The target was a cyclic nucleotide-binding domain-containing protein from Nitrospinota, possibly a single domain of it, with the sequence: MKKQYFKRGTKIIEEGTLSDCAYIIESGSVKVSKTTVNGEEQIISILQQNDIFGEMGMIDSLPRSANVVALEDCTVTVMTQDIFNSLSKHNPTALIPILKVLAKRLRKALEIIEGFENGKSSLA

The starting binder was a nanobody (VHH) of 116 residues: EVQLQASGGGLVQAGGSLRLSCAASRSIANIYFAGWYRQAPGKQRELVASIIGRDNLYYPDSVKGRFAISRDNAENTVYLQMNSLKPEDTAVYYCNTQRLRRGNFWGQGTQVTVSS

In silico complex, binder last:
């Protein structure tokens, strides 16, 4: 897989555009956000080393679901649709780390929603 | 309708510390994002600390280990502790909170000036 560099402030993914690749963060950090109907930014998450982004449109063939902007200089590994399809067919075990990252992200999102609605502060 | 009041800025010597406060006019128990940004003249606004939910923390490398964000839901306040301050930290600091269905709220800036 090829590596790519993004300078701080670069918009790597624009919501609503089409793409056939995902990115795995090797170094740096990115901000994931959506634009509200009022034109305001709503931050959904901040992703760091070993996180993946852009995967949903690659997997489900839908447009990019959020904006992604580099918060620091980033080095990423590019996963193209062809690479993803090849791994799914010939080495599906290589996808397990990606599934673990996505599962962890989902659990954090659910925790944030439920914890704030209940007003609870759960210590780790 | 949420008002955020940022305070705690000032002039400090390099190596010193400051604690910024961002007091909210309403409960912050249901916000999911709190963050501190800074902007120096002629520079882009930069996120320097954020907390999502209970303990999802972010700091850029430029401040990691020196800055700490926290929130106190009982006091309706978000804090930024800034230690080992450098002249490069000189900027106007802004706090921001976000709710899933109610949009963004921004505090007025508080000036931090770090002299060498």
């Amino acid at each position: 897989m090829k590596k790519q560099y993004f300078k701080r402030g670069t918009k790597i993914i624009e919501e609503g555009t089409l793409s056939d690749c995902a990115y795995i963060i090797e170094s740096g950090s990115v901000k994931v956000s959506k634009t509200t109907v009022n034109g305001e930014e709503q931050i959904i998450s901040i992703l760091q080393q070993n996180d993946i982004f852009g995967e949903m449109g690659m997997i489900d063939s839908l447009p990019r679901s959020a904006n992604v902007v580099a918060l620091e200089d980033c080095t990423v590994t590019v996963m193209t649709q062809d690479i993803f399809n090849s791994l799914s067919k010939h080495n599906p075990t290589a996808l397990i780390p990606i599934l673990k990252v996505l599962a962890k992200r989902l659990r954090k999102a659910l925790e944030i929603i439920e914890g704030f609605e209940n007003g609870k502060s759960s210590l780790a | 309708e949420v008002q955020l009041q940022a305070s705690g800025g000032g002039l400090v010597q390099a190596g010193g510390s400051l604690r910024l406060s961002c007091a909210a006019s309403r409960s912050i128990a249901n916000i999911y994002f709190a963050g501190w940004y800074r902007q120096a003249p002629g520079k882009q606004r930069e996120l320097v600390a954020s907390i999502i939910g209970r303990d999802n923390l972010y700091y850029p490398d430029s401040v990691k280990g020196r800055f700490a964000i926290s929130r106190d839901n009982a006091e309706n306040t978000v804090y930024l502790q800034m230690n080992s301050l450098k002249p490069e930290d000189t900027a106007v600091y802004y706090c921001n909170t976000q709710r899933l269905r109610r949009g963004n709220f921004w505090g007025q800036g508080t000036q931090v000036t770090v002299s060498s």

The site combined strand residues of the target, chiefly Glu40 to Ile46, with a helical face bearing Lys108, Ile112 and Phe116 and loop residues including Ser29, Gln48, Leu71 and Glu72. The nanobody met it with all three complementarity-determining regions (CDRs) and part of its framework. Residues are numbered sequentially along each chain, not by an antibody scheme. All structures and effects on binding were computed rather than measured. Each step was applied to, and compared with, the best design up to that point, termed the parent sequence.

In the first step, mutation of Asn56 to Lys in CDR2 was predicted to boost binding. The asparagine had only grazed target Lys108, whereas the lysine formed a hydrogen bond to the backbone of target Ile46. Binder Tyr32 also moved from target Gln42 and Ile43 to Ile44, and framework Leu47 came to rest against target Leu71, so the gain may have reflected a wider resettling of the interface. Lys56 was carried forward.

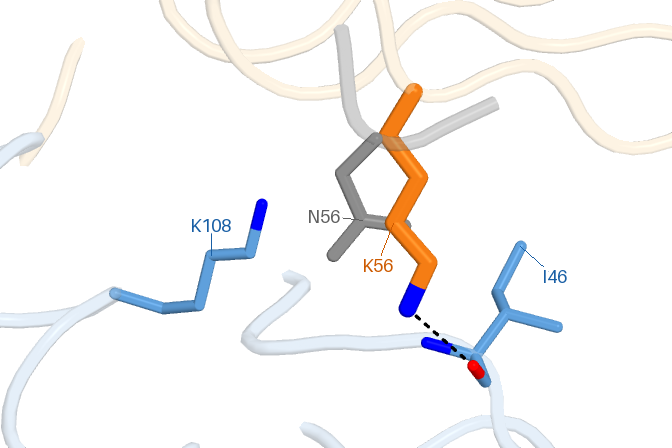
Asn56 to Lys near target Ile46 and Lys108, with the old side chain in gray, the new one in orange and target residues in blue. The close-ups each come from a single predicted structure, whose polar contacts are dashed; some don't hold up in repeat predictions, and the text doesn't count them.

Ile52 to Leu in CDR2, together with Arg102 to Gly in CDR3, was predicted to boost binding. Leu52 kept the isoleucine's contact with target Ser45 but not with Ile46, and neither residue at position 102 made a lasting contact. Binder Tyr32 returned to target Ile43, and binder Lys56 now lay close to the like charge of target Lys108. These contacts did not clearly explain the gain or assign it to either mutation. Both entered the parent sequence.

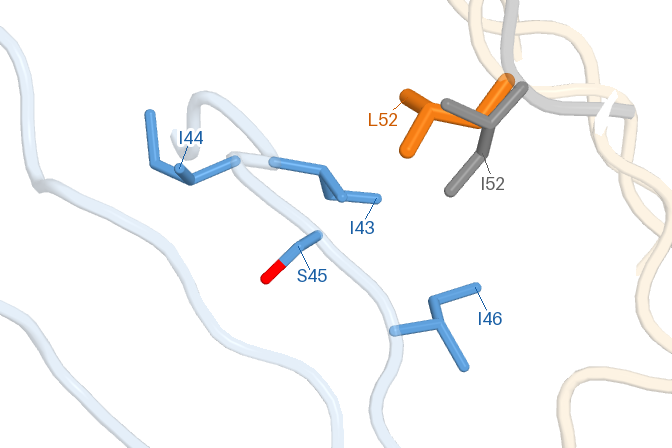
Ile52 to Leu beside target Ile43, Ile44, Ser45 and Ile46.

Changing Gln98 to Ala in CDR3 was predicted to diminish binding sharply. The glutamine had both hydrogen-bonded to the backbone of target Ile43 and packed against that residue. A methyl side chain can neither form such a bond nor reach as far, and the variant could not be placed reliably on the target. Gln98 was retained.

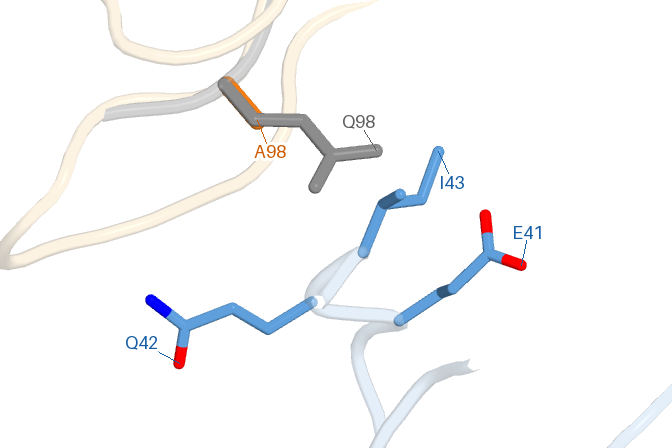
Gln98 to Ala, overlaid on the parent's pose, with target Glu41, Gln42 and Ile43.

The charge reversal Lys56 to Asp was predicted to boost binding. By this stage the lysine had lost its backbone hydrogen bond and was left beside target Lys108. The aspartate touched Lys108 only lightly, so the benefit probably came from replacing repulsion with a loose attraction. This variant became the parent sequence.

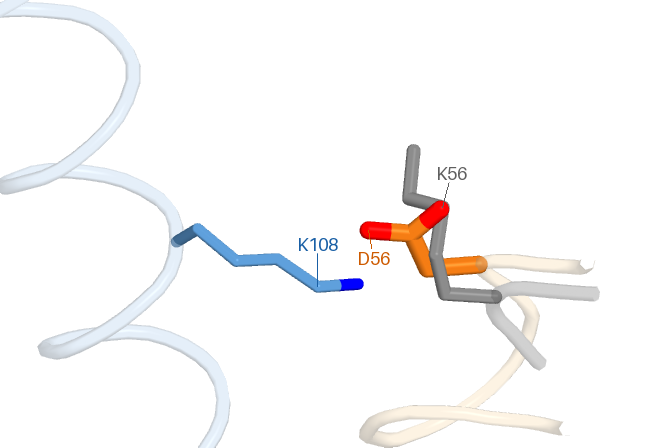
Lys56 to Asp next to target Lys108.

Reverting Asp56 to Asn was predicted to diminish binding, and the light contact with target Lys108 disappeared. Because the two side chains are nearly the same size, the comparison suggested that the negative charge itself was useful here. The aspartate stayed.

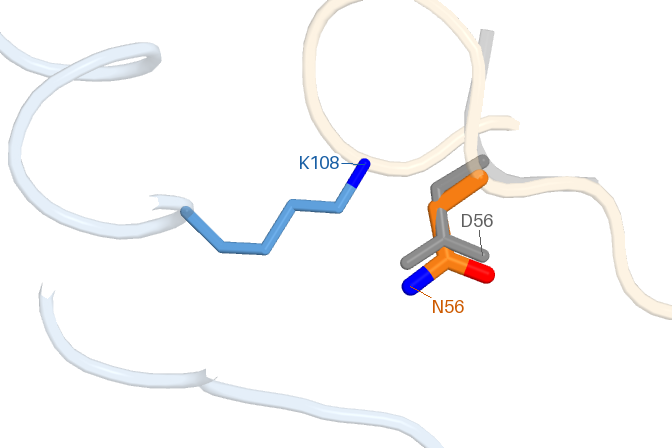
Asp56 to Asn, shown with target Lys108.

The next step combined Tyr32 to Ile in CDR1 with Leu52 to Ile in CDR2, and the pair was predicted to diminish binding. Tyr32 had lain against target Ile43 and hydrogen-bonded to its backbone, while the shorter, nonpolar Ile32 contacted target Ile112 instead. Position 52 touched target Ser45 in both forms. Losing the tyrosine's hold on the strand was a plausible cause, although it was not tested alone. Neither mutation was kept.

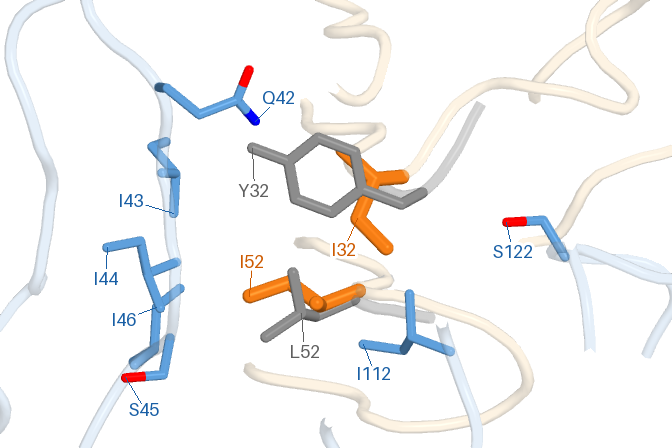
Tyr32 to Ile and Leu52 to Ile, with target Gln42 to Ile46, Ile112 and Ser122.

Asp55 to Tyr in CDR2, paired with Gly103 to Ser in CDR3, was likewise predicted to diminish binding. Asp55 had formed a salt bridge with target Lys108, and the tyrosine found no steady partner. Glycine and serine at position 103 both merely brushed target Glu40. The broken ion pair was the likelier explanation, though the serine could not be excluded, and both mutations were dropped.

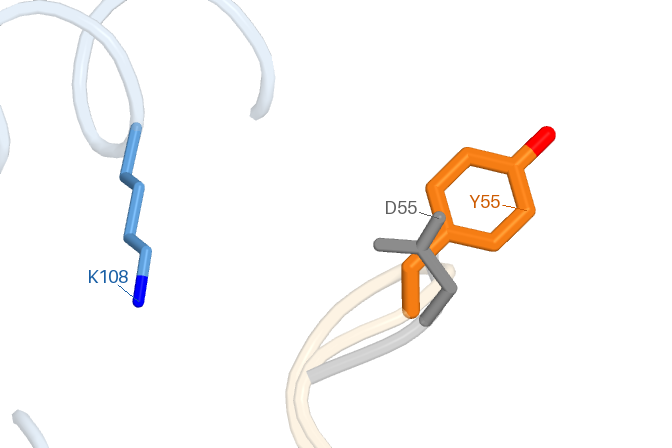
Asp55 to Tyr near target Lys108.

Mutating Asn30 to Arg in CDR1 left predicted binding essentially unchanged. The asparagine had rested on target Phe116, whereas the arginine made only a glancing contact with target Ser121, suggesting that this position contributed little. The parent sequence kept Asn30.

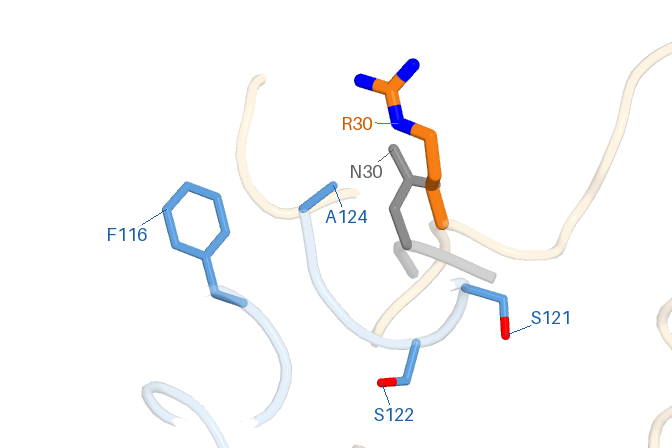
Asn30 to Arg, with target Phe116, Ser121, Ser122 and Ala124.

Two CDR3 mutations, Gln98 to Trp and Gly103 to His, were together predicted to diminish binding greatly. No dependable model of the complex emerged. The pair replaced the glutamine that gripped target Ile43 with a bulky ring and added another ring where glycine had skimmed target Glu40. Given the alanine result, losing Gln98 might have sufficed, but the histidine's share was unknown. The variant was discarded.

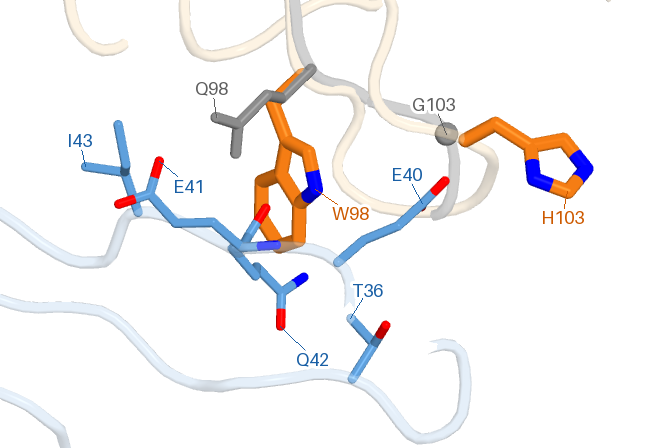
Gln98 to Trp and Gly103 to His, overlaid on the parent's pose, with target Thr36 and Glu40 to Ile43.

Gly53 to Leu, in CDR2, was predicted to diminish binding. The glycine had scarcely touched target Ile112, while the leucine packed against target Lys108, Ile112 and Leu123. However, the neighbouring binder Leu52 lost its contact with target Ser45, so the added bulk may have gained the helix at the cost of the loop's fit on the strand. Gly53 remained.

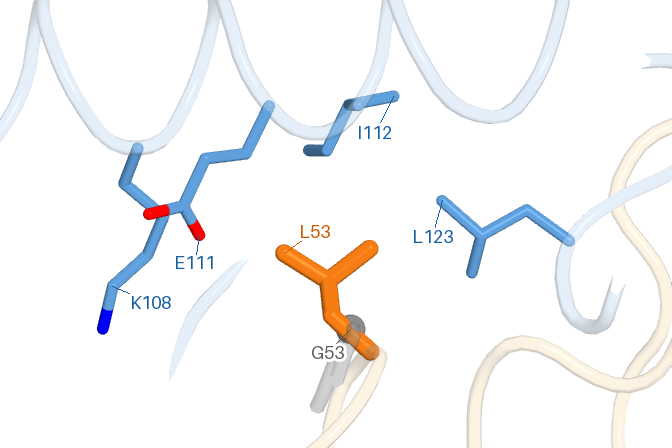
Gly53 to Leu among target Lys108, Glu111, Ile112 and Leu123.

The mutation Gln98 to Ile was predicted to diminish binding severely, and it too yielded no reliable binding pose. Isoleucine offers a hydrophobic surface that might suit target Ile43, but it cannot make a side-chain hydrogen bond to the backbone. With small, aromatic and branched replacements all faring badly, the glutamine's combination of reach and a polar amide appeared to be what mattered, and it was preserved.

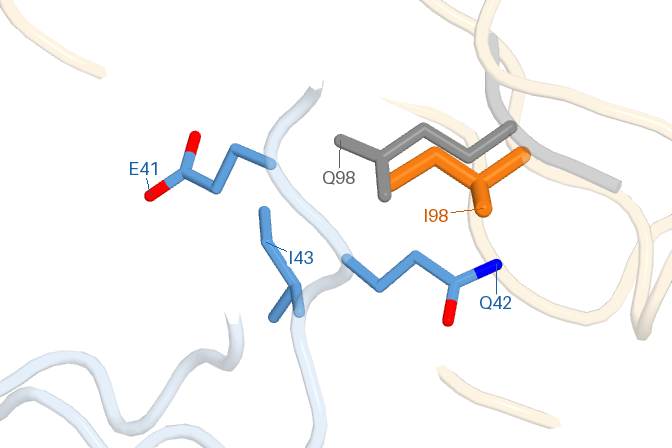
Gln98 to Ile beside target Glu41, Gln42 and Ile43.

When Ser50 to Thr was combined with Leu52 to Ile, both in CDR2, the pair was predicted to diminish binding strongly. Their own contacts hardly changed: position 50 still grazed target Ile46, and position 52 still met target Ser45. Binder Gln98, however, no longer packed against target Ile43. The two β-branched side chains may have shifted the binder on the strand, though their separate effects were unresolved. Both were rejected.

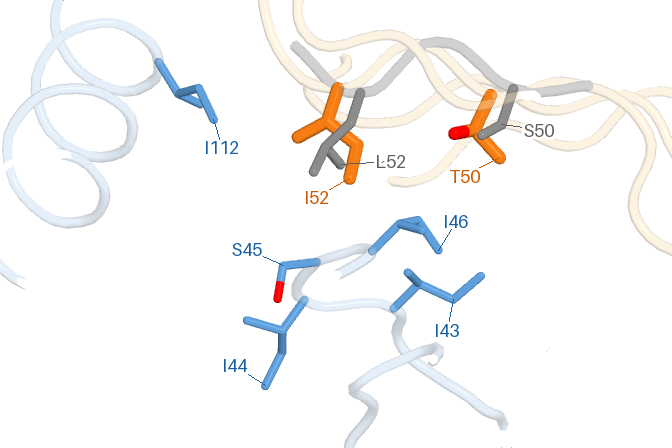
Ser50 to Thr and Leu52 to Ile, with target Ile43 to Ile46 and Ile112.

On its own, Ser50 to Ile was predicted to diminish binding markedly, and the complex could not be modelled with confidence. The serine had made only marginal contact with target Ile46. Together with the threonine variant, this suggested that the position had little room for a larger, branched side chain. Ser50 was kept.

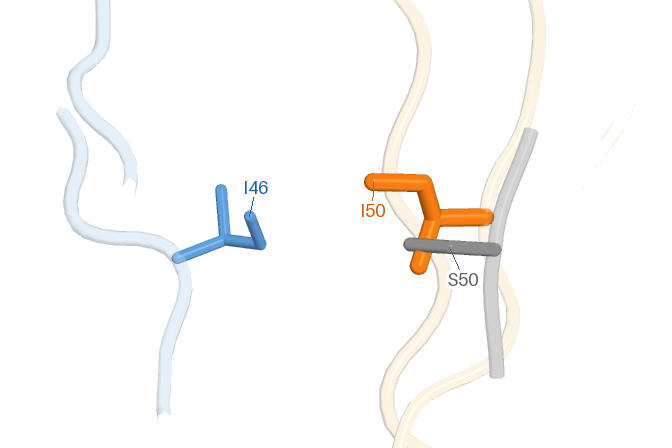
Ser50 to Ile near target Ile46.

In CDR3, Asn104 to Arg was predicted to diminish binding substantially. The asparagine had packed against target Glu40 and hydrogen-bonded to the backbone of Glu41, and the arginine exchanged these contacts for a salt bridge with Glu41. Binder Gln98 gained a bond to the Glu41 backbone but stopped packing on target Ile43, and binder Leu100 left target Phe116. The new ion pair apparently could not compensate for the rearranged loop contacts, and the asparagine stayed.

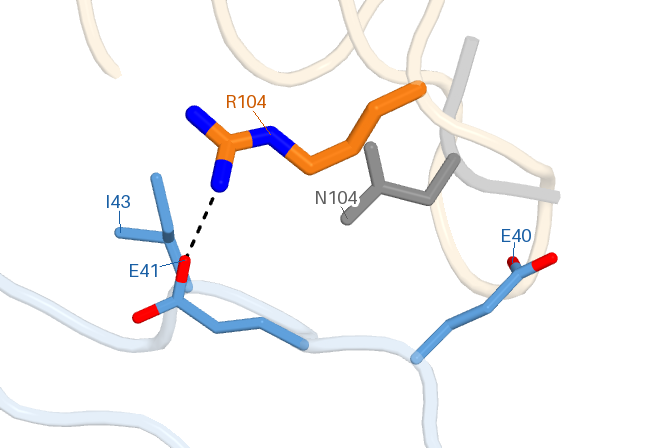
Asn104 to Arg, with target Glu40, Glu41 and Ile43.

Replacing Tyr58 in CDR2 with Met was predicted to diminish binding by a wide margin. The tyrosine had lain against target Ser29, Ile46, Gln48 and Leu71 and hydrogen-bonded to Ser29 and Glu72. Methionine retained only the contacts with Ile46 and Gln48, and framework Pro60 lost its contact with target Glu72. A new salt bridge between binder Arg54 and target Glu111 did not offset these losses, and the mutation was not adopted.

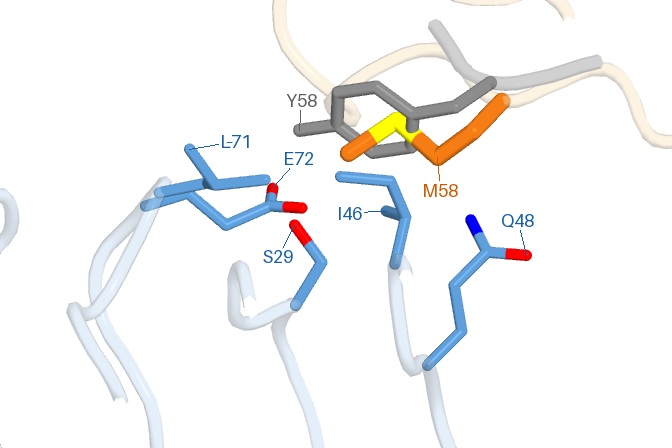
Tyr58 to Met among target Ser29, Ile46, Gln48, Leu71 and Glu72.

The mutation Tyr58 to Phe made no appreciable difference to predicted binding. Phenylalanine gave up the hydrogen bonds but preserved all of the tyrosine's packing. Set against the methionine result, this implied that the aromatic ring mattered much more than the hydroxyl. The parent sequence retained tyrosine.

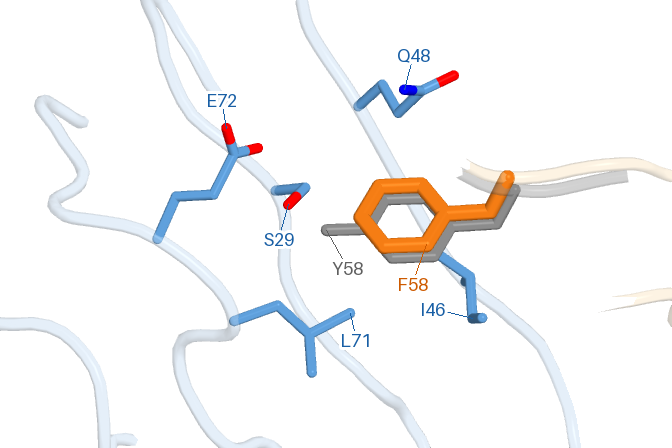
Tyr58 to Phe among target Ser29, Ile46, Gln48, Leu71 and Glu72.

Ile31 to Tyr, in CDR1, was predicted to boost binding. The isoleucine had made no lasting contact, and the tyrosine itself only brushed target Phe116. Binder Tyr32, however, now packed against Phe116, and binder Leu52 reached target Ile112. The benefit was therefore probably indirect, arising from a closer fit of other residues against the hydrophobic face of the helix. Tyr31 joined the parent sequence.

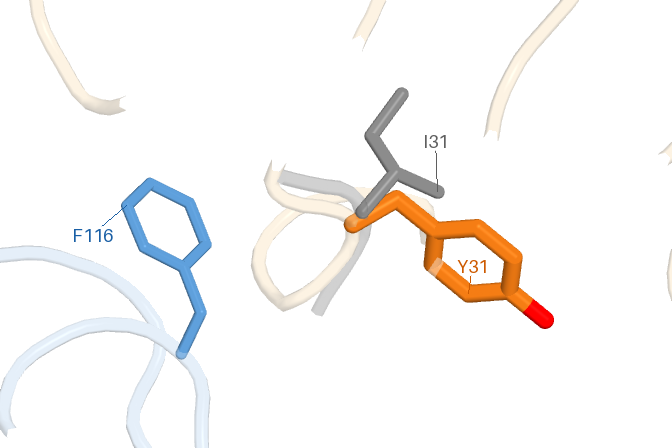
Ile31 to Tyr beside target Phe116.

Mutation of Gly53 to Ala in CDR2 was predicted to diminish binding steeply. The glycine had lightly touched target Ile112 and Phe116. Alanine packed against Ile112, but binder Tyr32 lost Phe116 and binder Leu52 lost Ile112, the very contacts gained with Tyr31. As with leucine, a side chain here seemed to displace its neighbours, perhaps through crowding or by restricting the backbone. Glycine was retained.

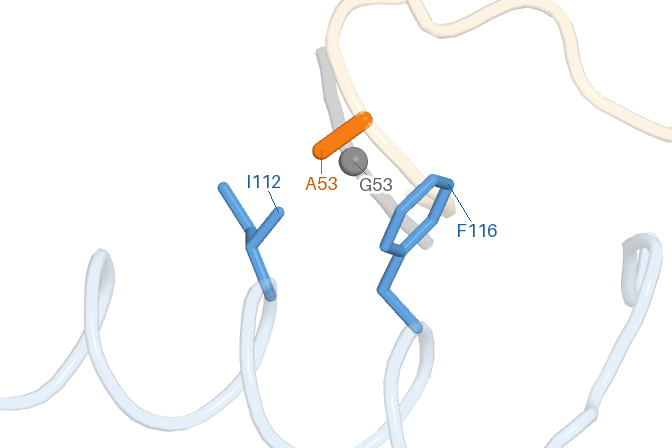
Gly53 to Ala, with target Ile112 and Phe116.

The best design overall carried Ile31 to Tyr, Ile52 to Leu, Asn56 to Asp and Arg102 to Gly. It was predicted to bind far better than the starting nanobody, and its interface was modelled with confidence. Its sequence was: EVQLQASGGGLVQAGGSLRLSCAASRSIANYYFAGWYRQAPGKQRELVASILGRDDLYYPDSVKGRFAISRDNAENTVYLQMNSLKPEDTAVYYCNTQRLRGGNFWGQGTQVTVSS

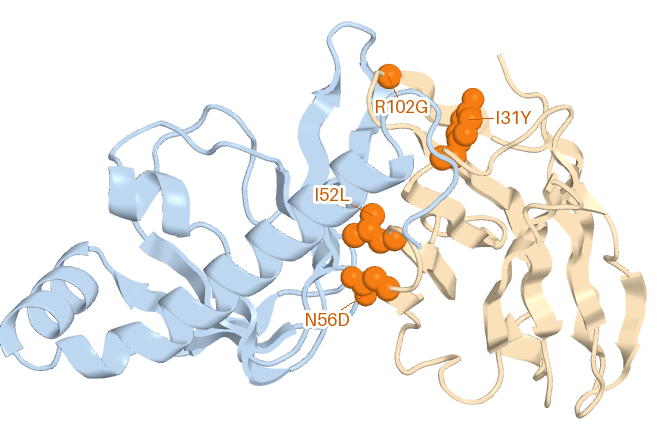
The final complex, with the target in pale blue, the binder in pale orange and side chains that differ from the start as orange spheres.

Taken together, the predictions favored a binder that held the target's Glu40 to Ile46 strand through backbone hydrogen bonds and close packing, using Gln98, Asn104 and Tyr32. They favored an aromatic ring, tyrosine or phenylalanine, at binder position 58 against target Ile46, Gln48 and Leu71, and acidic side chains at 55 and 56 near target Lys108. The helical patch of target Ile112 and Phe116 was best covered by binder Tyr32, Leu52 and Leu100, apparently helped by Tyr31. The predictions disfavored replacing Gln98, lengthening Asn104 to arginine, removing the ring at 58, or enlarging Ser50 or Gly53. At this site, a new contact was a poor exchange when it came with the loss of neighbouring ones.